Designing a minibinder against an ArsR-type helix-turn-helix protein

How do you cover a long, oily patch of helix without stranding the charged groups along its edges? That was the problem posed by our target, a bacterial HTH arsR-type domain-containing protein, where leucines, isoleucines and phenylalanines lay close to glutamates and lysines.

The target sequence was: MEEIKYEEEITDLADLFKIFGDSTRLKILYVLMKKEKNVTEITDDLNMTQSAVSHSLRILKTNKLVSARREGKAVYYSLADDHVKTIIAMGKEHIEED

The starting binder, 82 residues long, met it with two helices: SEKEREIKRLNNQIEALLKEIRSLMGKLFGLYAQLVEVEQSPNGTQEQIAALKAQIAQTMQQIMDDIAQAQADVAEVKALAQ

Predicted structure:
């Protein structure tokens, strides 16, 4: 049934929008597009407090937008999958000047 | 049937709204990326920051409106399909 397919997709997008509605979370996703980073690197890149960055990373991880891996005593964060990158790429095509 | 034609029309509308929502979410991310670059630039101005924040707010409102419309359209399809 086609209405079931659309309802799930709408719910997924609404949930994603709740994440995209926060400036700190989107800025974190932006700096992670280039490479994985630990909390200190993210705080330095964004000139933010460690507690604000850590709070946002917890939300992003819970919502499966970032992944964490441990290397020694450090935790490194990266974009979880190509889903996030795909949405960003679609939007970039629409707002590019060319 | 008339119900089937209306359901098809609503499903086409929903599909268009979903494509627009995905595009607007990408635009929102791009605007925040520009905001980060301007805020960190020695040449960034408060006028540039204010303009980007206004575009972000407008884009967020467009996404909210489109999501609400898509949800309403799904509810109407369900009602017609009963």
């Amino acid at each position: 049934m086609e209405e079931i397919k659309y309802e799930e997709e709408i719910t997924d997008l609404a949930d994603l929008f709740k994440i995209f509605g926060d400036s700190t979370r989107l800025k974190i996703l932006y700096v992670l597009m280039k490479k994985e980073k630990n909390v200190t690197e993210i705080t330095d890149d964004l000139n933010m407090t460690q507690s604000a960055v850590s709070h946002s990373l917890r939300i992003l991880k819970t919502n499966k937008l970032v992944s964490a891996r441990r290397e020694g005593k450090a935790v490194y964060y990266s974009l979880a999958d190509d889903h996030v990158k795909t949405i960003i790429a679609m939007g970039k095509e629409h707002i590019e000047e060319d | 049937s008339e119900k089937e034609r209306e359901i098809k029309r609503l499903n086409n509308q929903i599909e268009a709204l979903l494509k627009e929502i995905r595009s607007l979410m990408g635009k929102l991310f791009g605007l925040y990326a520009q905001l980060v670059e301007v805020e960190q630039s020695p040449n960034g101005t408060q006028e540039q920051i204010a303009a980007l924040k206004a575009q972000i707010a407008q884009t967020m409102q467009q996404i909210m409106d489109d999501i609400a419309q898509a949800q309403a359209d799904v509810a109407e399809v369900k009602a017609l399909a009963q």

Every structure and outcome here was predicted by a model, and none was tested in the laboratory. Each candidate was made from the best design up to that point, which I will call the template. Substitutions always refer to the binder.

1. We began with Asn11Leu and Ala33Ser, both in the first helix. Asn11 had rested against the target's Tyr6, and Ala33 against its Tyr30. All told, this candidate was predicted to bind much more weakly, and the starting design remained the template. Leu11 only grazed target Glu3, Ser33 hardly reached Tyr30, and contacts with target Leu13 and Leu16 gave way to others. The packing seemed to have rearranged unfavorably, though either substitution could have been responsible.

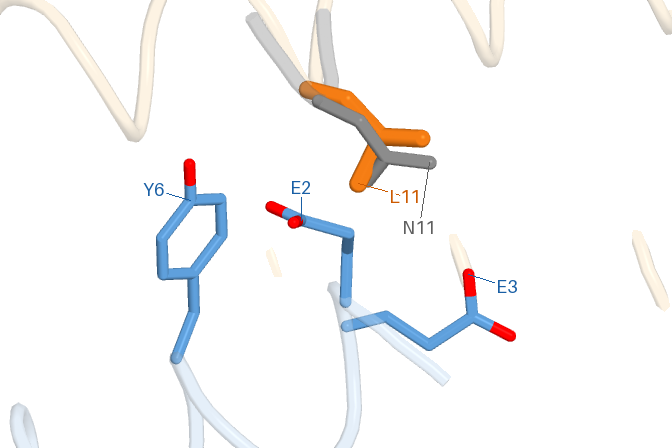
Asn11Leu is shown with the old side chain in gray, the new one in orange, and target Glu2, Glu3 and Tyr6 in blue. Only one of the repeated predictions is pictured each time, with dashes for its possible hydrogen bonds; the text follows the consensus of the predictions, so the two can differ.

2. Next came Asn11Asp with Glu37Ser. Asn11 had touched target Tyr6, while Glu37 had formed a hydrogen bond with target Tyr30. With these substitutions, the modelled binder gripped the target worse, and neither was kept. Asp11 sat near the target's Glu2, Ser37 had no lasting partner, and binder Val36 lost target Tyr30 and Leu46. Repulsion between two acids and the missing hydrogen bond were both plausible costs.

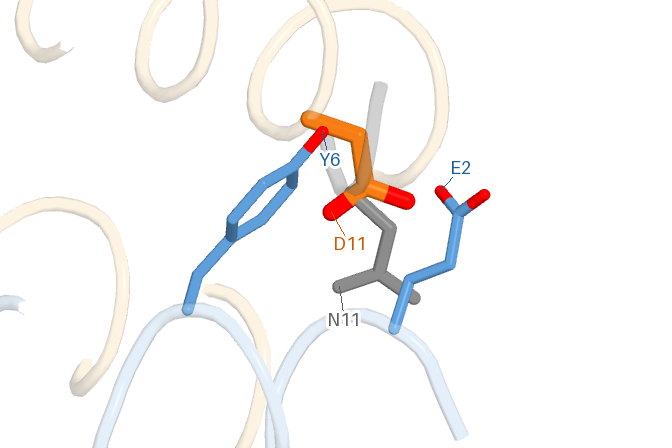
Asn11Asp is shown beside target Glu2 and Tyr6.

3. Leu35Asp changed a first-helix leucine that had only brushed the target's Lys27. The prediction was that this binder might well bind just as before, so the template stood. Asp35 did form a salt bridge with that lysine. Pairing charges means stripping some water from both, and that cost may have cancelled the attraction.

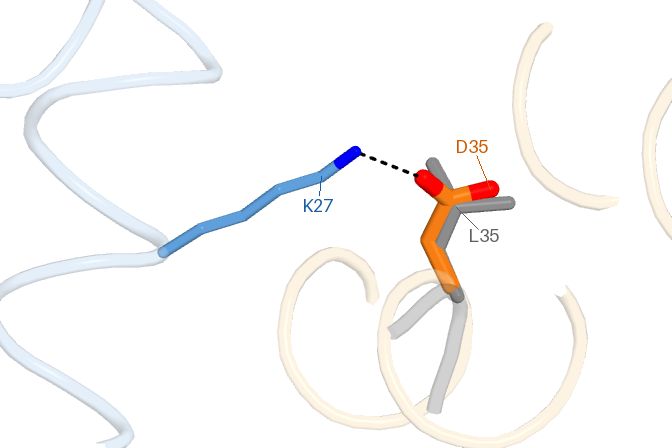
Leu35Asp is shown beside target Lys27.

4. Lys27Met and Tyr32Phe came together. The binder's Lys27 had skimmed target Gly91, and its Tyr32 had lain against target Ser23 and Leu26. The pair appeared to impair predicted binding and was dropped. The binder shifted on the target: Met27 found no stable contact, Phe32 met target Leu26 and Tyr30, and binder Met25 came away from target Leu16 and Phe20. That lost hydrophobic packing may have mattered more than either local change.

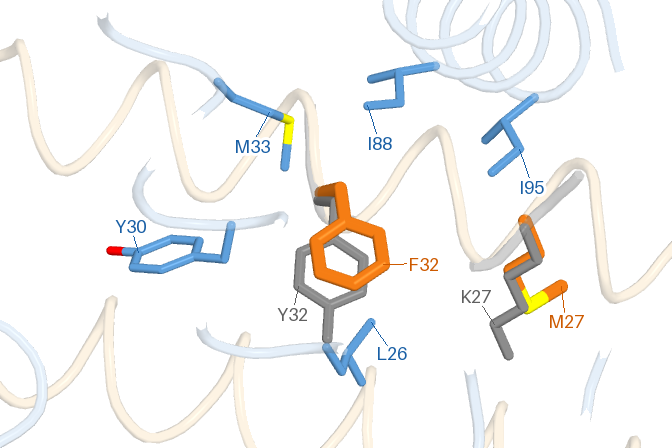
Tyr32Phe and Lys27Met are shown with the old binder laid onto the new pose, near target Leu26, Tyr30, Met33, Ile88 and Ile95.

5. In the second helix came Gln71Tyr and Val74Asn. Gln71 had leaned on target Ile10, and Val74 had made only glancing contact with target Tyr6, Glu7 and Ile10. When the pair entered the template, predicted binding improved, and this candidate became the new template. Tyr71 spanned target Ile10 and Ala14, Asn74 settled against target Glu7 and Ile10, and binder Asn11 gained a hydrogen bond to the backbone of target Glu3. Fuller coverage of the target's amino-terminal region probably helped, though the two contributions could not be separated.

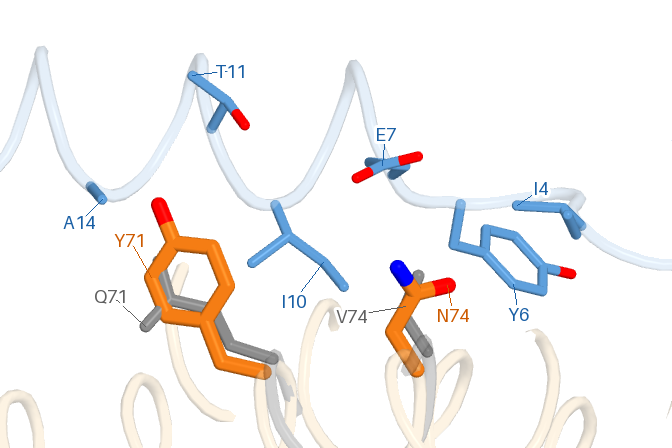
Val74Asn and Gln71Tyr are shown among target residues including Glu7, Ile10 and Ala14.

6. Gly26Leu and Phe29Ile altered the middle of the first helix. Gly26 had scarcely touched target Ile87 and Gly91, while Phe29 had pressed on target Leu29, Tyr30, Met33 and Ile88. Computed against the template, the outcome was positive for binding, and both substitutions were carried forward. The new leucine covered target Met90, Gly91 and His94, and Ile29 sat among target Phe20, Leu26, Ile88 and Gly91. A glycine leaves a hollow on a helix, and these aliphatic side chains plausibly filled the one at target Gly91.

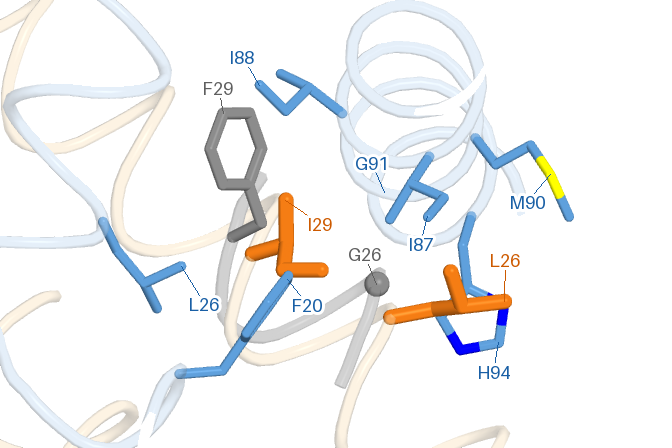
Phe29Ile and Gly26Leu are shown among target residues including Phe20, Leu26, Ile88, Met90, Gly91 and His94.

7. Glu37Tyr was paired with Tyr71Ser. Glu37 had touched and hydrogen-bonded to target Tyr30, and Tyr71 had covered target Ile10 and Ala14. All told, the candidate was expected to bind more weakly, and it was set aside. Tyr37 held no steady contact, and Ser71 only just reached Ile10. Each helix had given up an interaction, so the cost may have been shared.

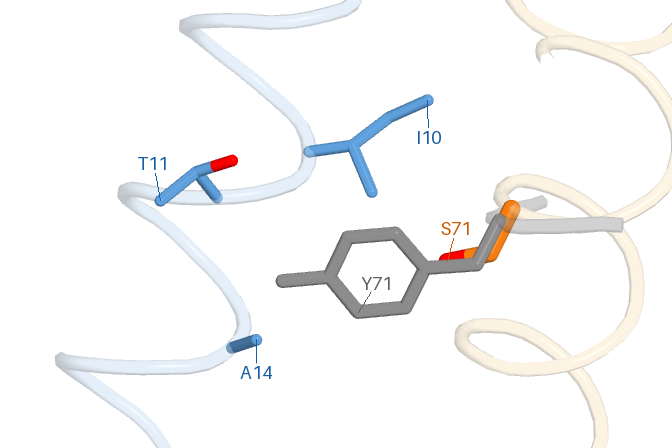
Tyr71Ser is shown beside target Ile10, Thr11 and Ala14.

8. Gly30Thr and Gln34Leu lay a turn apart on the first helix. Gly30 had lightly touched target Gly91, Lys92 and Ile95, and Gln34 had rested on that same isoleucine. With this pair, the binder's predicted grip was far worse, and the template stayed. Neither new residue kept hold of the target, and binder Ser23 lost its hydrogen bonds to target His94. One reading was that position 30 had little room for a side chain, although threonine was not tested alone.

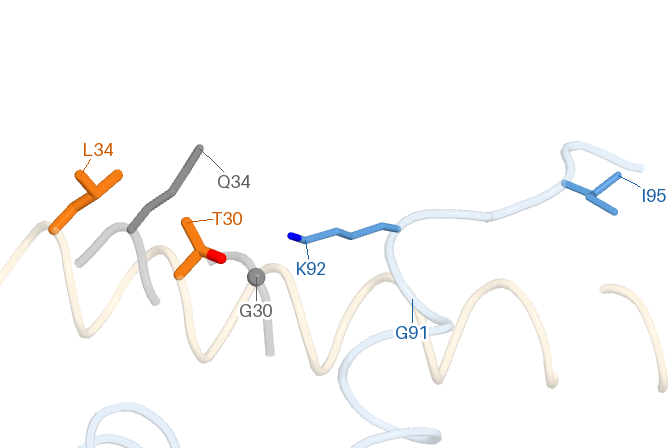
Gly30Thr and Gln34Leu are shown with target Gly91, Lys92 and Ile95.

9. Leu26Glu replaced the binder leucine that had covered target Met90, Gly91 and His94. By the model's account, this binder might well bind far less avidly, so leucine was retained. Glu26 kept only Met90, and a backbone hydrogen bond between binder Ser23 and target His94 disappeared. This lone substitution showed that the position mattered, probably because a carboxylate is costly to bury against a largely nonpolar patch.

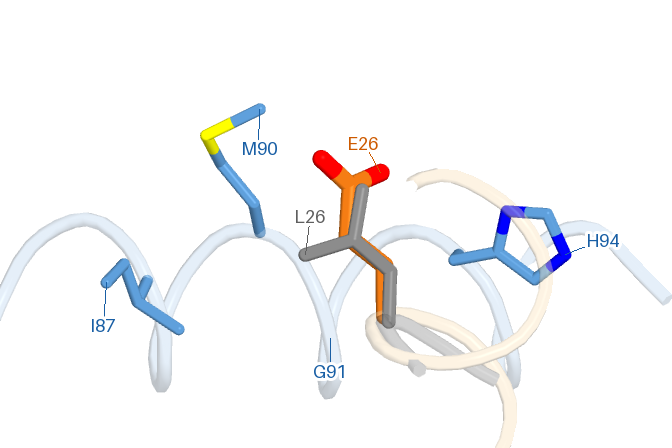
Leu26Glu is shown with target Ile87, Met90, Gly91 and His94.

10. Glu15Lys and Gly30Lys put two lysines on the first helix. Glu15 had lain against target Tyr6, and Gly30 just within reach of target Gly91, Lys92 and Ile95. The pair appeared to impair modelled binding severely and was not kept. Lys15 still met Tyr6, but Lys30 found no partner, binder Leu26 lost target Gly91, and binder Ser23 lost its bonds to target His94. Crowding at position 30 again seemed likely, though the charge reversal at 15 could have contributed.

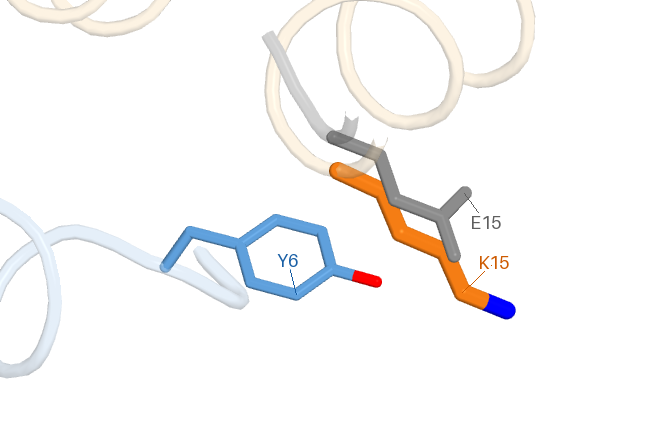
Glu15Lys is shown beside target Tyr6.

11. Gln34Ala and Glu39Pro lay toward the end of the first helix. Gln34 had contacted target Ile95, and Glu39 had made a salt bridge with target Lys27. When they were introduced, computed binding declined, and the template was left alone. Neither replacement engaged the target, and binder Gln40 lost its hydrogen bond to the backbone of target Asp45. Proline lacks the amide hydrogen that a helix relies on, so it may have disturbed its neighbor as well as removing the charge.

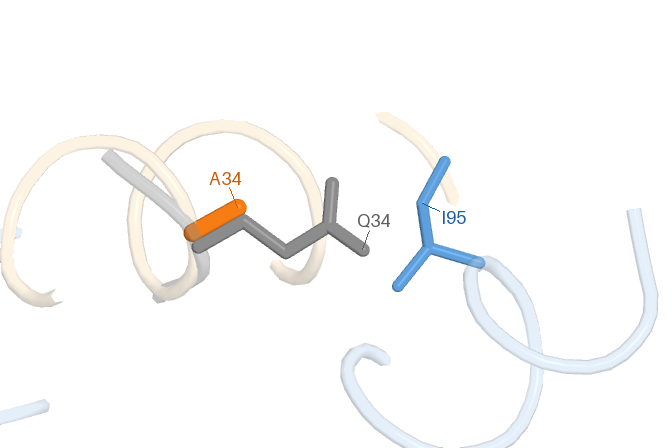
Gln34Ala is shown beside target Ile95.

12. Leu26Tyr and Leu28Ser exchanged two binder leucines. The first had covered target Met90, Gly91 and His94, and the second had touched the target's own Leu26. Computed against the template, the outcome was strongly negative, and both leucines stayed. Tyr26 lay instead on target Ile88, Gly91 and Lys92, while Ser28 merely grazed target Phe20. The ring perhaps fitted poorly where leucine had sat, and serine offered little hydrophobic surface.

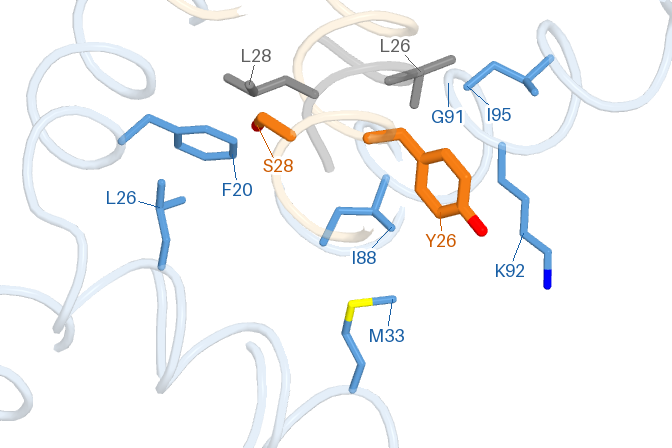
Leu26Tyr and Leu28Ser are shown among target residues including Phe20, Leu26, Ile88, Gly91 and Lys92.

13. Tyr32Val changed a first-helix residue that had lain against target Ser23, Leu26 and Lys27. All told, this candidate was predicted to bind much more strongly, and it became the template. Val32 kept the same partners, while Met60, on the binder's second helix, gained target Asp22 and Ser23. I would infer that removing the bulky ring let the neighboring helix settle closer.

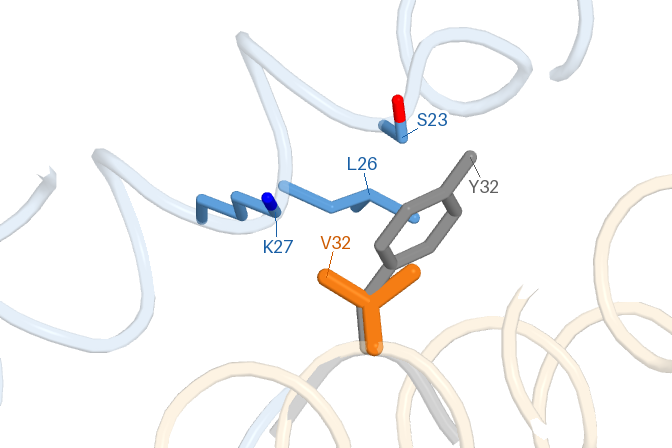
Tyr32Val is shown with target Ser23, Leu26 and Lys27.

14. Ile29Phe came with Tyr71Glu. Ile29 had nestled among target Phe20, Leu26, Ile88 and Gly91, and Tyr71 had spanned target Ile10 and Ala14. With these substitutions, the modelled binder gripped worse, and neither was adopted. Phe29 lost Gly91 and Glu71 lost Ala14. Some contacts formed elsewhere, but binder Leu18 left target Ile10 and Leu13. Looser packing along that target helix was a likely cost, whichever substitution caused it.

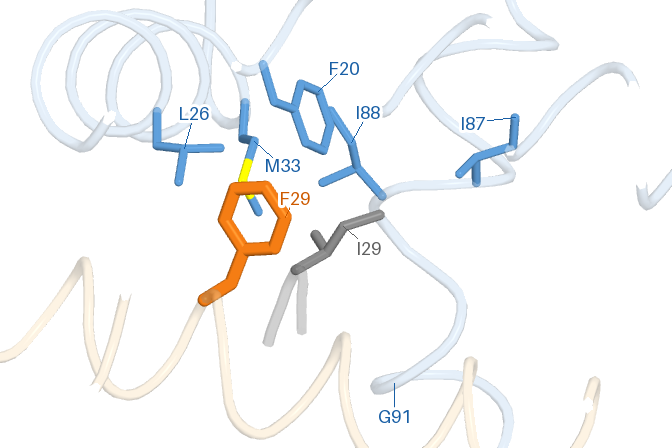
Ile29Phe is shown among target residues including Phe20, Leu26, Ile88 and Gly91.

15. Gln34Glu turned the amide resting on target Ile95 into an acid. The calculation suggested that the binder might well bind as it had before, and the template kept its glutamine. Glu34 only brushed Ile95, so that contact probably contributed little. This also cast suspicion on Gly30Thr and Glu39Pro, which had accompanied the earlier substitutions at 34.

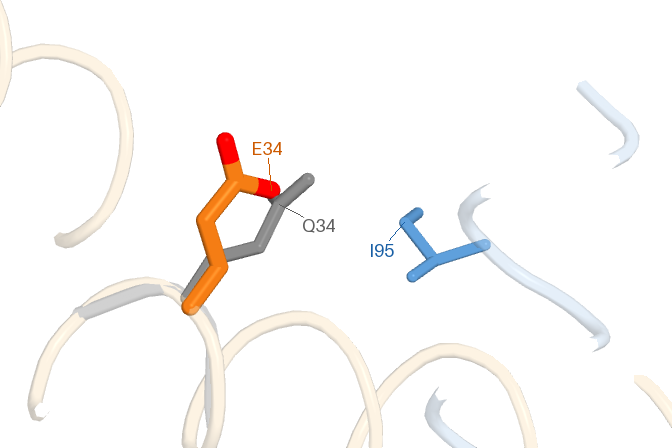
Gln34Glu is shown beside target Ile95.

16. Gln34Glu then returned with Lys78Arg. Gln34 had touched target Ile95, while Lys78, on the second helix, had lain against target Ile4 and formed a salt bridge with target Glu7. The pair appeared to have no real effect on predicted binding, so the template stood. Glu34 again skimmed Ile95, and Arg78 preserved both the Ile4 contact and the bridge. Either long, positive side chain seemed to serve.

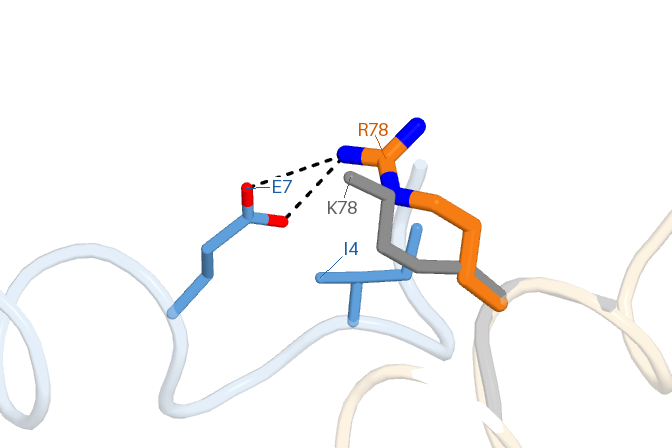
Lys78Arg is shown with target Ile4 and Glu7.

17. Arg22Val and Val32Phe both fell in the first helix. Arg22 had formed a salt bridge with target Glu9 and leaned on target Leu13, while Val32 had met target Ser23, Leu26 and Lys27. When they entered the template, predicted binding declined sharply, and the candidate was discarded. Val22 kept Leu13 without the bridge. Phe32 kept valine's partners, but binder Met60 lost target Asp22 and Ser23. That fitted the idea of a ring at 32 holding the second helix away, though the lost charge pair may also have counted.

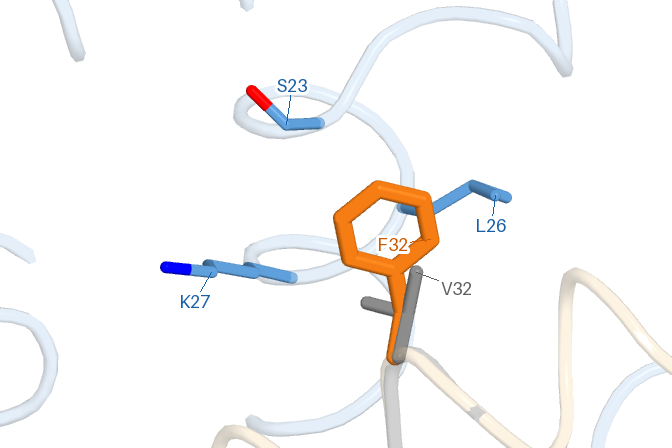
Val32Phe is shown with target Ser23, Leu26 and Lys27.

The best design overall was candidate 13, carrying Gly26Leu, Phe29Ile, Tyr32Val, Gln71Tyr and Val74Asn. It was predicted to bind far better than the starting design, and its interface was modelled with confidence.

Its sequence was: SEKEREIKRLNNQIEALLKEIRSLMLKLIGLVAQLVEVEQSPNGTQEQIAALKAQIAQTMQQIMDDIAQAYADNAEVKALAQ

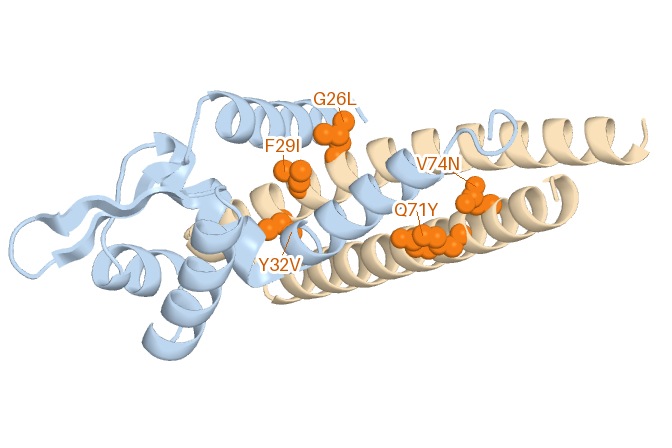
The whole final complex is shown with the target in pale blue, the binder in pale orange, and side chains that differ from the start as orange spheres.

So what did this target want? The predictions favored an aliphatic center on the binder's first helix: leucine at 26 over target Met90, Gly91 and His94, isoleucine at 29 against target Phe20 and Ile88, and a compact valine at 32 beside target Ser23. On the second helix, they favored tyrosine at 71 with asparagine at 74, around target Ile10. Of these positions, only 26 and 32 were tested by single substitutions.

Around that center, the favored binder kept Gly30 small and Leu28 hydrophobic, and laid Ile63, Met64 and Ile67 over target Phe17. Its Arg22, Glu39 and Lys78 paired with target Glu9, Lys27 and Glu7, respectively, while its Asn11 and Glu37 supplied hydrogen bonds. Acids at binder positions 34 and 35 brought no predicted gain. The predictions argued most directly against an acid at 26 and an aromatic ring at 32. With less certainty, since the substitutions came in pairs, they also argued against rings at 26 and 29, a side chain at 30, proline at 39, and giving up the existing polar contacts.